Changes to a minibinder against an NmrA family protein

The starting design was a 68-residue minibinder modelled against an NmrA family NAD(P)-binding protein from Nonomuraea, whose sequence here may represent a single domain. All structures and changes in binding came from prediction, and none was measured.

Target sequence: MRADLDDEAGLRATFLETSFFYEMFIYAGLSPHRGPDGTATLTLPMGDSVMALVAAEDIGRTAYGIFHSGARFVGRTVGLAGTHATGDQLAALFAKVLGEPVVYRPMTHDQLRAADIPDAEELGNMFQFFTQAADTFVGNRDLDLIRTLNPRLQPLEDWLLTHRPRLQAAL

Starting binder sequence: MLTPREIFQKLAKEGRDLARKLLKENGLESYRVKKIRPRSAADDPDDPESSDYPLVIGVFIFRDEYPD

Co-folded model of the target and the binder:
């Protein structure tokens, strides 16, 4: 399991497990785009699942909070998220930030794997994991705990507002 | 052009680097942050599902100096 992190020399560890990065909306092209009828459309293979998402910057802030907590988390795994959201909830947040309606359109994981984008197969595998394991994955990412460790944890809405020009340009 | 996997790995590395910076700024340099292999359902490097997310980002080592 964590074989490259052994107990030699008396090491004590906490494992911080991430979630889907907000930045993927921009850098992987997963933010809303206009459909043929001009409607901004968020197309993701999430079905009706809840996903856990987080800003990559909050990795460092949360890790620091864990270190600052002393021995409290030694030998434990902490799941990191800034937001839990369904596809419809994501679309509603984009709509608020973009100032226009956004619809969520589910697709299958295989449809994503077949898309004409680089490494679409790996992206489909990623979403399949997040959606098929959602109950455990989301349940292990306690937002109240993370806010205690990282008072500056970024909600998705705040992150989207910060990046609005990039999101508008991608429509 | 970075693939989605490469983007995820780059962002995870940036998160680890920020943790290292915060440790240094606050005198906690005896702690270490390490990348570890993602856990997989099959733990099989040839299984496509085992090559996927989430990446486990951090290793935290209390108080002892730990060489890189």
């Amino acid at each position: 399991m964590r074989a490259d992190l052994d107990d030699e020399a008396g090491l004590r560890a906490t494992f911080l497990e991430t979630s889907f990065f907000y930045e993927m909306f921009i850098y992987a092209g997963l933010s809303p785009h206009r459909g043929p009828d001009g409607t901004a459309t968020l197309t993701l293979p999430m079905g009706d699942s809840v996903m856990a998402l987080v800003a990559a910057e909050d990795i460092g802030r949360t890790a620091y909070g864990i270190f600052h907590s002393g021995a409290r988390f030694v030998g434990r795994t902490v799941g990191l998220a800034g937001t839990h959201a369904t596809g419809d909830q994501l679309a509603a947040l984009f709509a608020k930030v973009l100032g226009e309606p956004v619809v969520y359109r589910p697709m299958t994981h295989d449809q994503l794997r077949a898309a004409d984008i680089p490494d679409a197969e790996e992206l489909g595998n990623m979403f399949q994991f997040f959606t098929q394991a959602a109950d455990t994955f989301v349940g292990n990412r306690d937002l109240d705990l993370i806010r205690t460790l990282n008072p500056r944890l970024q909600p998705l809405e705040d992150w989207l507002l910060t990046h609005r020009p990039r999101l508008q340009a991608a429509l | 052009m970075l693939t989605p996997r490469e983007i995820f790995q780059k962002l995870a590395k940036e998160g680890r680097d920020l943790a290292r910076k915060l440790l240094k700024e606050n005198g906690l340099e005896s702690y270490r942050v390490k990348k570890i292999r993602p856990r997989s359902a099959a733990d099989d490097p040839d299984d496509p599902e085992s090559s996927d997310y989430p990446l486990v980002i951090g290793v935290f080592i209390f108080r002892d100096e730990y060489p890189d």

The binder laid its first helix along the target's helices. Its I7, F8 and L11 sat among target F21, M24 and Y27, and its R5 formed a salt bridge with target E122. Farther along, binder L22 and N26 met target Y64, while L23, Y31 and V33 gathered around target F67. A loop and the binder's second strand ran beside the target strand spanning T14 to E17, with a backbone hydrogen bond between binder I57 and target L16. Each round changed the parent sequence, meaning the best design up to that point, and was compared with it.

Round 1 introduced Y31K/Y53F, which scored below the parent sequence. Binder Y31 had rested against target F67, and Y53 against target M126. Lysine replaced an aromatic ring with a flexible, charged chain, while phenylalanine removed only a hydroxyl. The variant could not be placed reliably, so its contacts were unknown and neither change could be singled out.

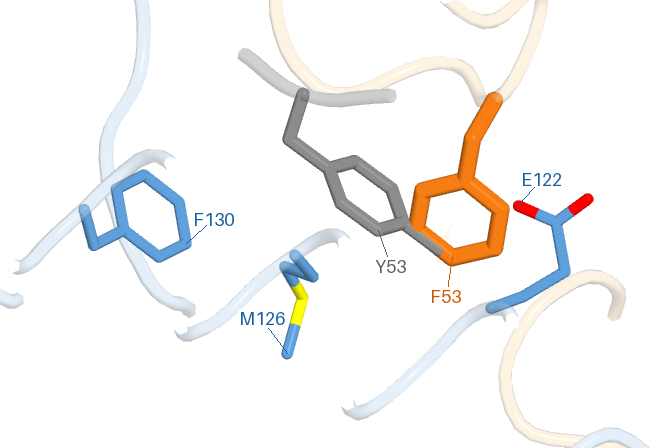
Y53F near target E122, M126 and F130, with the variant laid onto the earlier pose and the old side chain in gray, the new one in orange and target residues in blue. In every panel, a dashed line is a polar contact in that particular model; the description keeps to bonds found in a majority of the models.

In round 2, V33K/F62S came out behind in the prediction. Binder V33 had contacted target F67, and F62 had contacted target V74. Both hydrophobic side chains became polar, which may have weakened the interface or the binder's own fold, but the modelled placement was too uncertain to tell.

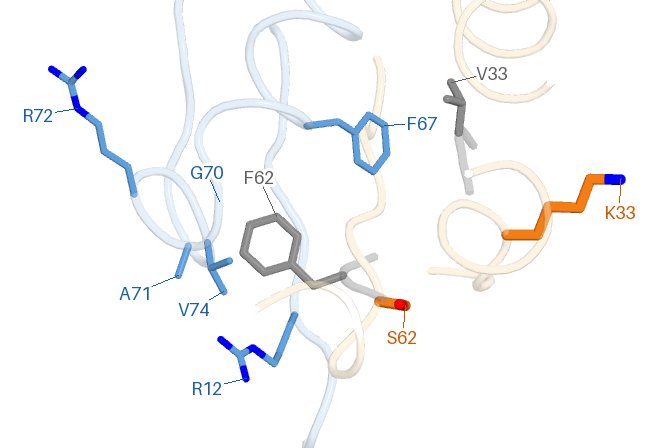
V33K and F62S with target R12, F67 and V74.

R39K/F60Y, in round 3, scored about level with the parent sequence and was not kept. Binder R39 had touched target M1, whereas the lysine only grazed R2. The ring at binder position 60 left target T14, L16, A63 and F67 for L5 and A13. New contacts appeared elsewhere, including binder L22 with target R61 and binder F62 with target L11, so gains and losses may have cancelled.

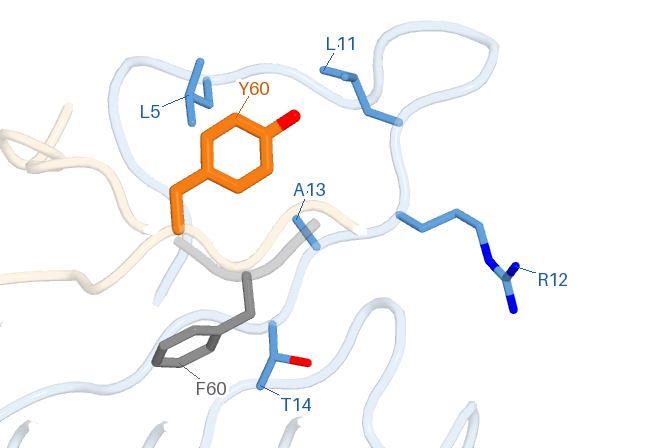
F60Y with target L5, A13 and T14, the old binder laid onto the new pose.

Round 4 tested I57Y, and it came out ahead in the prediction, becoming the parent sequence. The isoleucine had made the backbone hydrogen bond to target L16 and leaned on target T18 and I59. The tyrosine only brushed T18, and binder V56 lost its contact with target E17. These thinner contacts did not explain the gain.

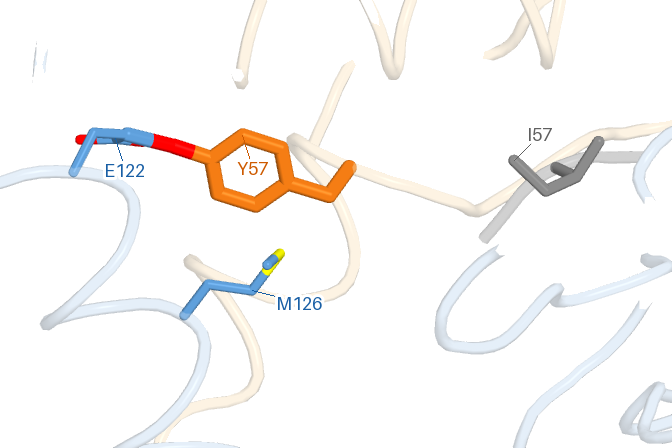
I57Y with target E122 and M126, the old binder laid onto the new pose.

With P54I/Y66Q in round 5, the design scored far below the parent sequence. Binder P54 had no consistent partner on the target, while Y66 lay against target R12 and V74. No dependable pose emerged for the variant. Losing proline's restraint on the loop could have been costly, as could losing the tyrosine ring, and the pair did not separate these possibilities.

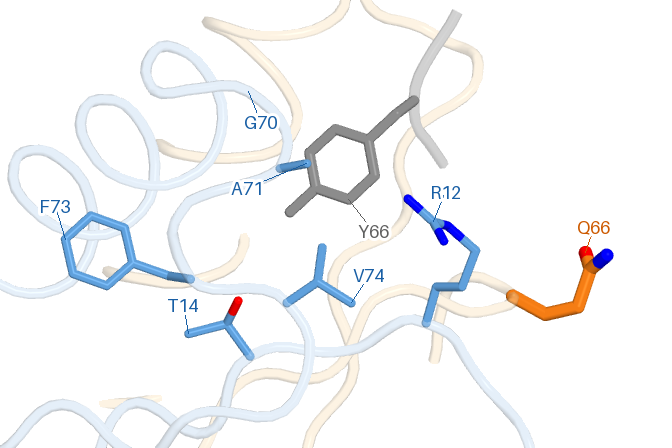
Y66Q with target R12, T14 and V74, the variant laid onto the earlier pose.

Round 6 made the single change Y31L, which fell behind in the prediction. The tyrosine had sat against target F67, and with leucine the binder's position became uncertain. Since leucine is also hydrophobic, greasiness alone seemed insufficient here. A need for tyrosine's ring or hydroxyl would fit both this result and that of the lysine variant in round 1.

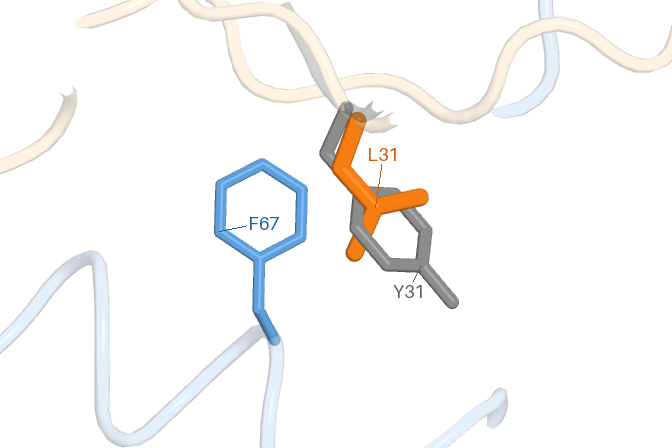
Y31L beside target F67.

L55F/F60K followed in round 7 and scored above the parent sequence, so both changes were carried forward. Binder L55 had held no steady contact, but the phenylalanine settled among target N125, M126, F129 and F130, a largely hydrophobic patch well suited to an aromatic ring. Binder F60 had only skimmed target T14, F15 and L16, and the lysine lay along A13 and F15.

The whole binder also shifted. Its F8 reached target F130, its Y53 traded target N125 for F137, and its R5 gained a backbone hydrogen bond with target E122, while its A19 drew away from target G60. Filling the aromatic patch was a plausible source of the gain, although neither change was tested alone.

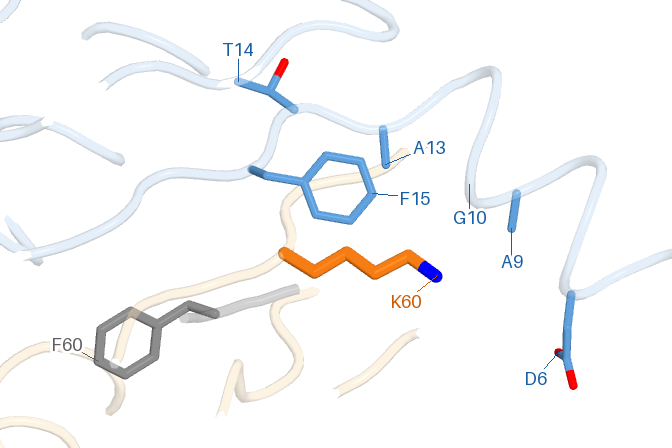
F60K with target A13, T14 and F15, the old binder laid onto the new pose.

Round 8 brought V56S/Y66F, which came out behind in the prediction. Binder V56 had nestled against target E17, F129 and F137. Serine kept F137 and made hydrogen bonds to target R141 and the T18 backbone, but gave up the other two contacts. At binder position 66, a faint touch on target L5 disappeared. Binder D52 also moved close to target E17, bringing two negative charges together, and the backbone hydrogen bond between binder R5 and target E122 was lost. The new hydrogen bonds apparently did not repay these costs, whichever change caused them.

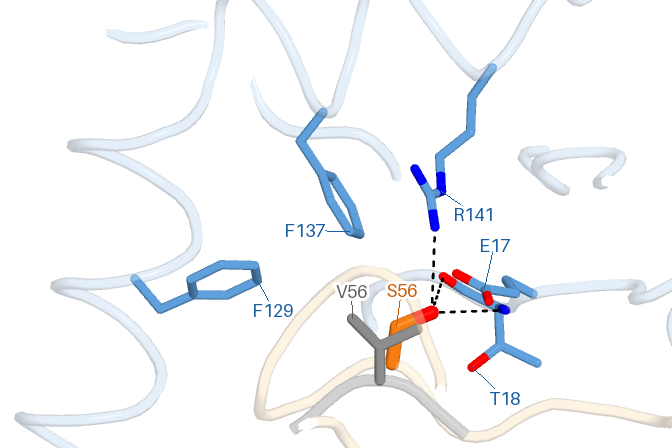
V56S with target E17, T18, F129, F137 and R141.

The change in round 9 was R63P, and it scored far below the parent sequence. The arginine had no lasting target contact, and proline barely reached target R12. Elsewhere, binder V33 lost target F67 and binder V59 lost target I59. Proline lacks a backbone NH and fits poorly in most strands, so it probably distorted the second strand and displaced the residues that did make contact.

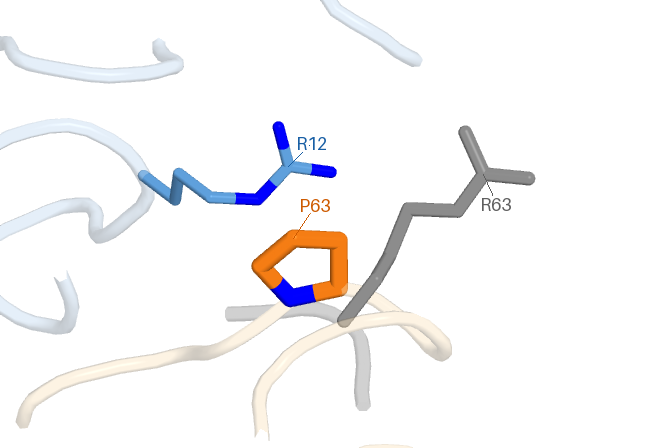
R63P near target R12.

In round 10, the prediction put F8M/P54Q behind the parent sequence. Binder F8 had filled a pocket lined by target F20, F21, M24, M126 and F130. Methionine retained F21, M24 and M126 but missed the other two rings. Glutamine lost the contact that binder P54 had made with target F129, and neighboring Y53 lost target F129 and F137. Binder I7 and A12 gained contacts with target A28 and F21, respectively. Both changes thinned the packing against aromatic residues, so either could have accounted for the decline.

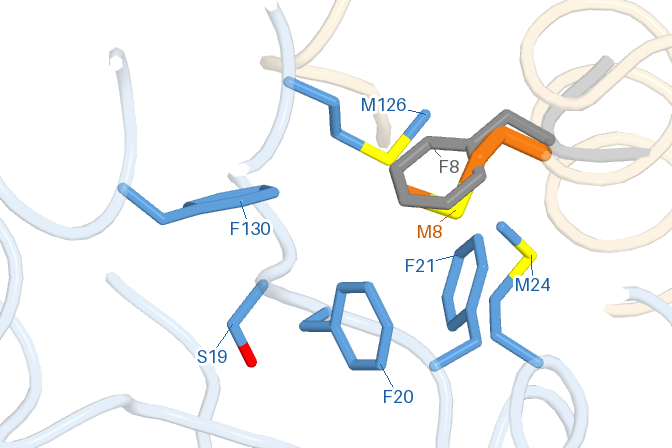
F8M with target F20, F21, M24, M126 and F130.

I36V, in round 11, came out far behind in the prediction, although it removed just one carbon. Valine still touched target F15, as isoleucine had. The losses lay elsewhere: binder P54 and F55 both left target F129, and binder V59 lost its side-chain contact with target L16. This suggested that I36 helped hold the loop and second strand in position.

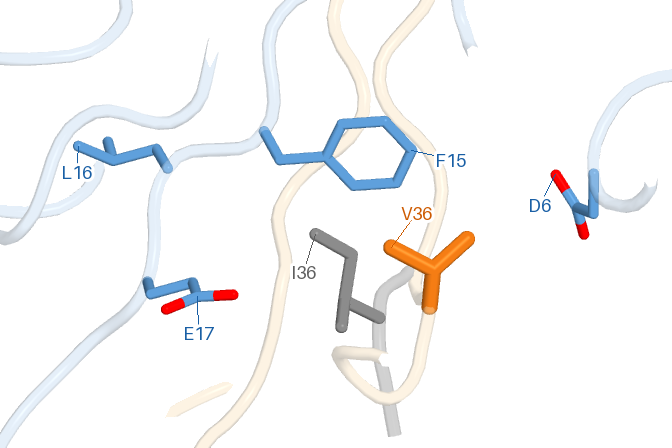
I36V with target F15, L16 and E17.

Round 12 tried V59I, which scored above the parent sequence and replaced it. Both valine and isoleucine formed a backbone hydrogen bond with target L16 and lay against its side chain. The contact with target I59 was lost, while binder I7 gained target A28. Isoleucine keeps valine's preference for strands and adds a little bulk, which may have seated the binder better, but the local contacts offered no clear explanation.

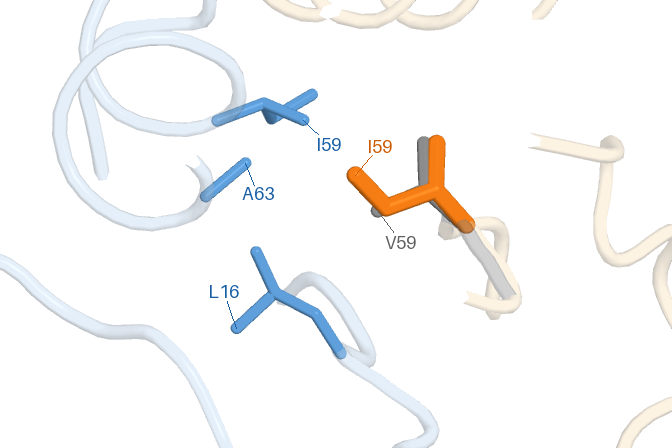
V59I with target L16, I59 and A63.

For V56I in round 13, the prediction was essentially unchanged, and the parent sequence kept its valine. Isoleucine preserved the contacts with target E17, F129 and F137 and added F130. The site seemed to accept either branched hydrophobic residue, with no evident reward for the extra reach.

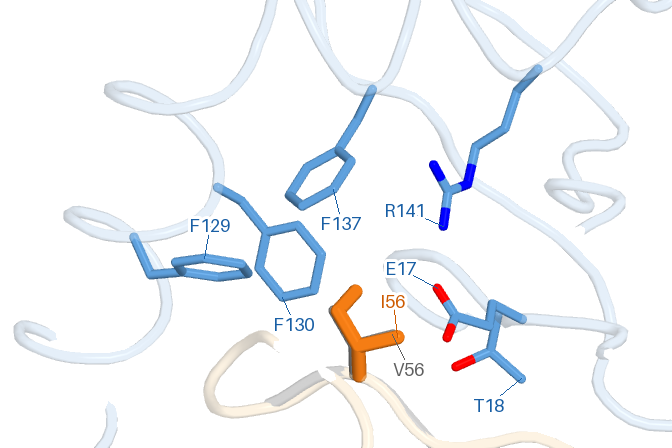
V56I with target E17, F129, F130 and F137.

Round 14 introduced L22F, which scored about the same as the parent sequence and was set aside. Leucine had touched target Y64, and phenylalanine reached both Y64 and G60. Binder P4 gained target M126, but binder N26 lost its hydrogen bond and packing with target Y64, and binder I7 lost target A28. The larger ring appeared to gain surface at its neighbor's expense.

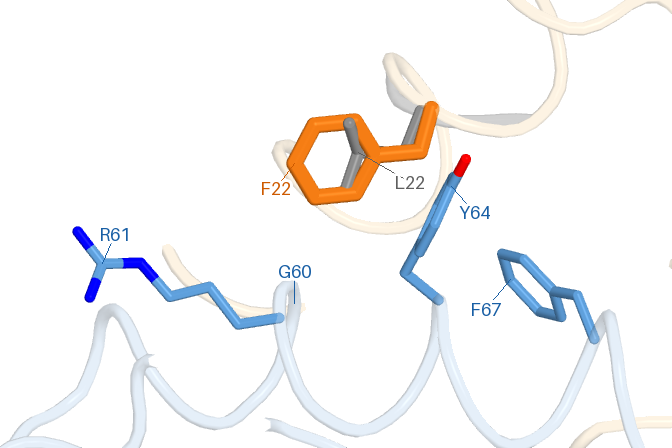
L22F with target G60, R61, Y64 and F67.

Y57L, the change in round 15, landed far behind in the prediction. In the parent sequence, binder Y57 was hydrogen bonded to target T18 through the backbone. Leucine kept one kind of backbone hydrogen bond there but lost the pairing of the two main chains. Binder P48 gained target F15, while R5 lost its backbone hydrogen bond with target E122, L28 left target F67, and Y31 lost its hydrogen bond to the F67 backbone. Tyrosine had now outscored both isoleucine and leucine, perhaps because it supported a loop shape that aligned the wider interface.

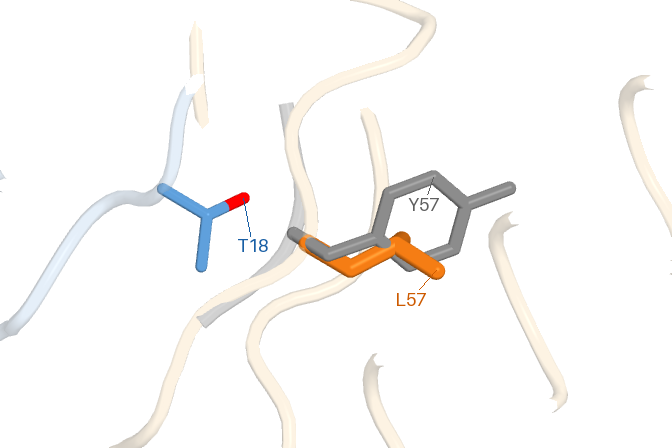
Y57L beside target T18.

Round 16 combined R39L/G58V and scored far below the parent sequence. Binder R39 had no regular partner, and leucine only grazed target E17. Binder G58 had lain lightly against target L16, E17 and T18, whereas valine met F15. Binder A19 and I61 gained contacts with target G60 and L16, but Y53 lost target F137, P54 lost F129 and I7 lost A28. A branched side chain in place of glycine may have crowded the paired strands, though a cost from R39L could not be excluded.

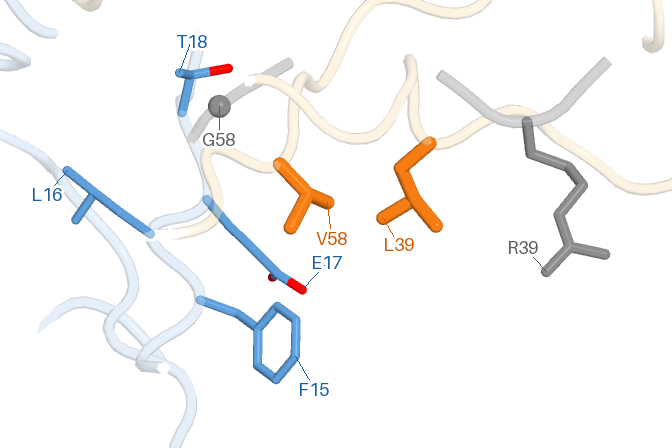
R39L and G58V with target F15, L16, E17 and T18.

In round 17, P67R came out even with the parent sequence in the prediction and was not adopted. The proline had no stable contact. Arginine made a hydrogen bond to the backbone of target A9 and lay against target L11, and binder Y66 picked up target V74. Contacts made by a flexible tail may have been worth little once the cost of holding it still was paid.

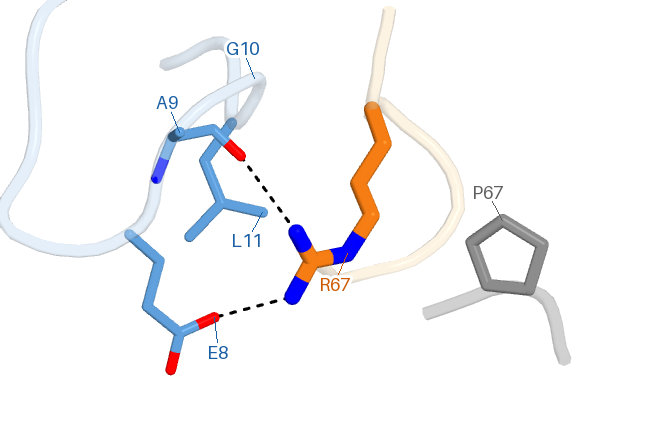
P67R with target A9 and L11, the old binder laid onto the new pose.

I7S, in round 18, scored neither clearly above nor below the parent sequence, which stayed as it was. Isoleucine had touched target M24, Y27 and A28, and serine kept the first two. Binder P4 took over A28, while binder T3 met target P118 and exchanged its packing against D119 for a hydrogen bond. Binder R5 lost its backbone hydrogen bond with target E122, and F8 lost target F130. The start of the helix seemed able to resettle around a smaller, polar residue at little net cost.

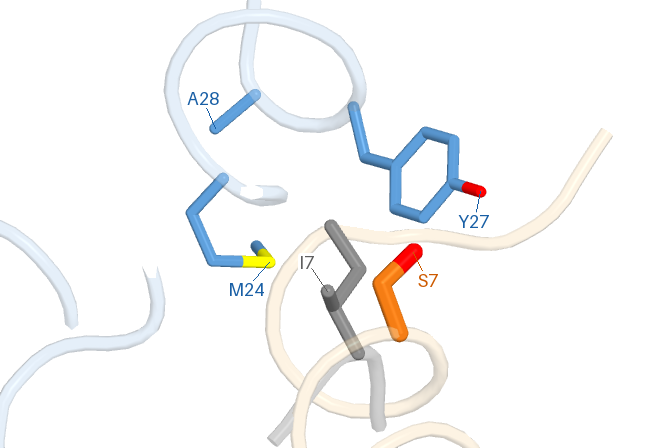
I7S with target M24, Y27 and A28.

Round 19 made A19I, and the design came out far behind in the prediction. Alanine had sat just within reach of target G60, A63 and F67, while isoleucine pressed against target I59, A63 and F67. Binder Y57 gained packing with target T18, but near the start of the helix I7 lost target A28, F8 lost F130, and R5 lost its backbone hydrogen bond with E122. The added bulk probably acted as a wedge, making contacts locally while lifting the helix from its other supports.

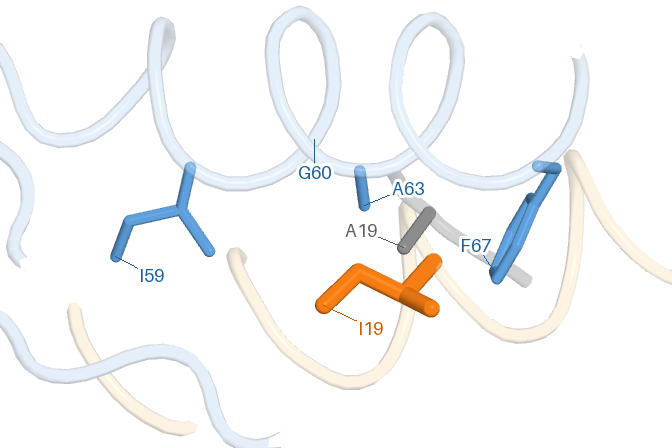
A19I with target I59, G60, A63 and F67.

The best design overall was the one from round 12, carrying L55F/I57Y/V59I/F60K. It scored far above the starting design in the prediction, and its interface was modelled with confidence.

Final binder sequence: MLTPREIFQKLAKEGRDLARKLLKENGLESYRVKKIRPRSAADDPDDPESSDYPFVYGIKIFRDEYPD

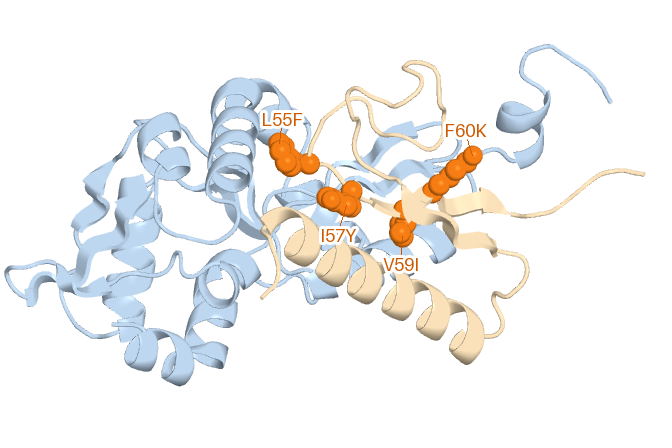
The final complex, with the target in pale blue, the binder in pale orange and the side chains that differ from the start as orange spheres.

Taken together, the predictions favored a binder that covered the target's aromatic surfaces while pairing with its strand. On the helix, F8 filled the pocket between target F20, F21, M24, M126 and F130, supported by hydrophobic L11 and by the salt bridge from R5 to target E122. In the loop, F55 covered target M126, F129 and F130, with Y53, P54 and valine or isoleucine at position 56 extending the cover over target F129 and F137. Binder Y57, I59 and I61 made backbone hydrogen bonds with target T18, L16 and T14, a register shifted from the start. Around target F67, the modelled interface relied on hydrophobic L23, L28, V33 and I61, together with Y31.

The clearest preferences, each from a single change, were for tyrosine at binder positions 31 and 57, isoleucine at 36 and 59, and the small alanine at 19. Support for F8, P54, F55, G58 and K60 was less direct because they were changed only in pairs, while positions 7, 22 and 67 tolerated the replacements tried. The predictions argued against proline in the second strand, added bulk where the helix lay close to the target, and trimming the side chains that appeared to position the loop. Extra contacts at one position often brought no predicted gain, especially when they came at the expense of contacts elsewhere.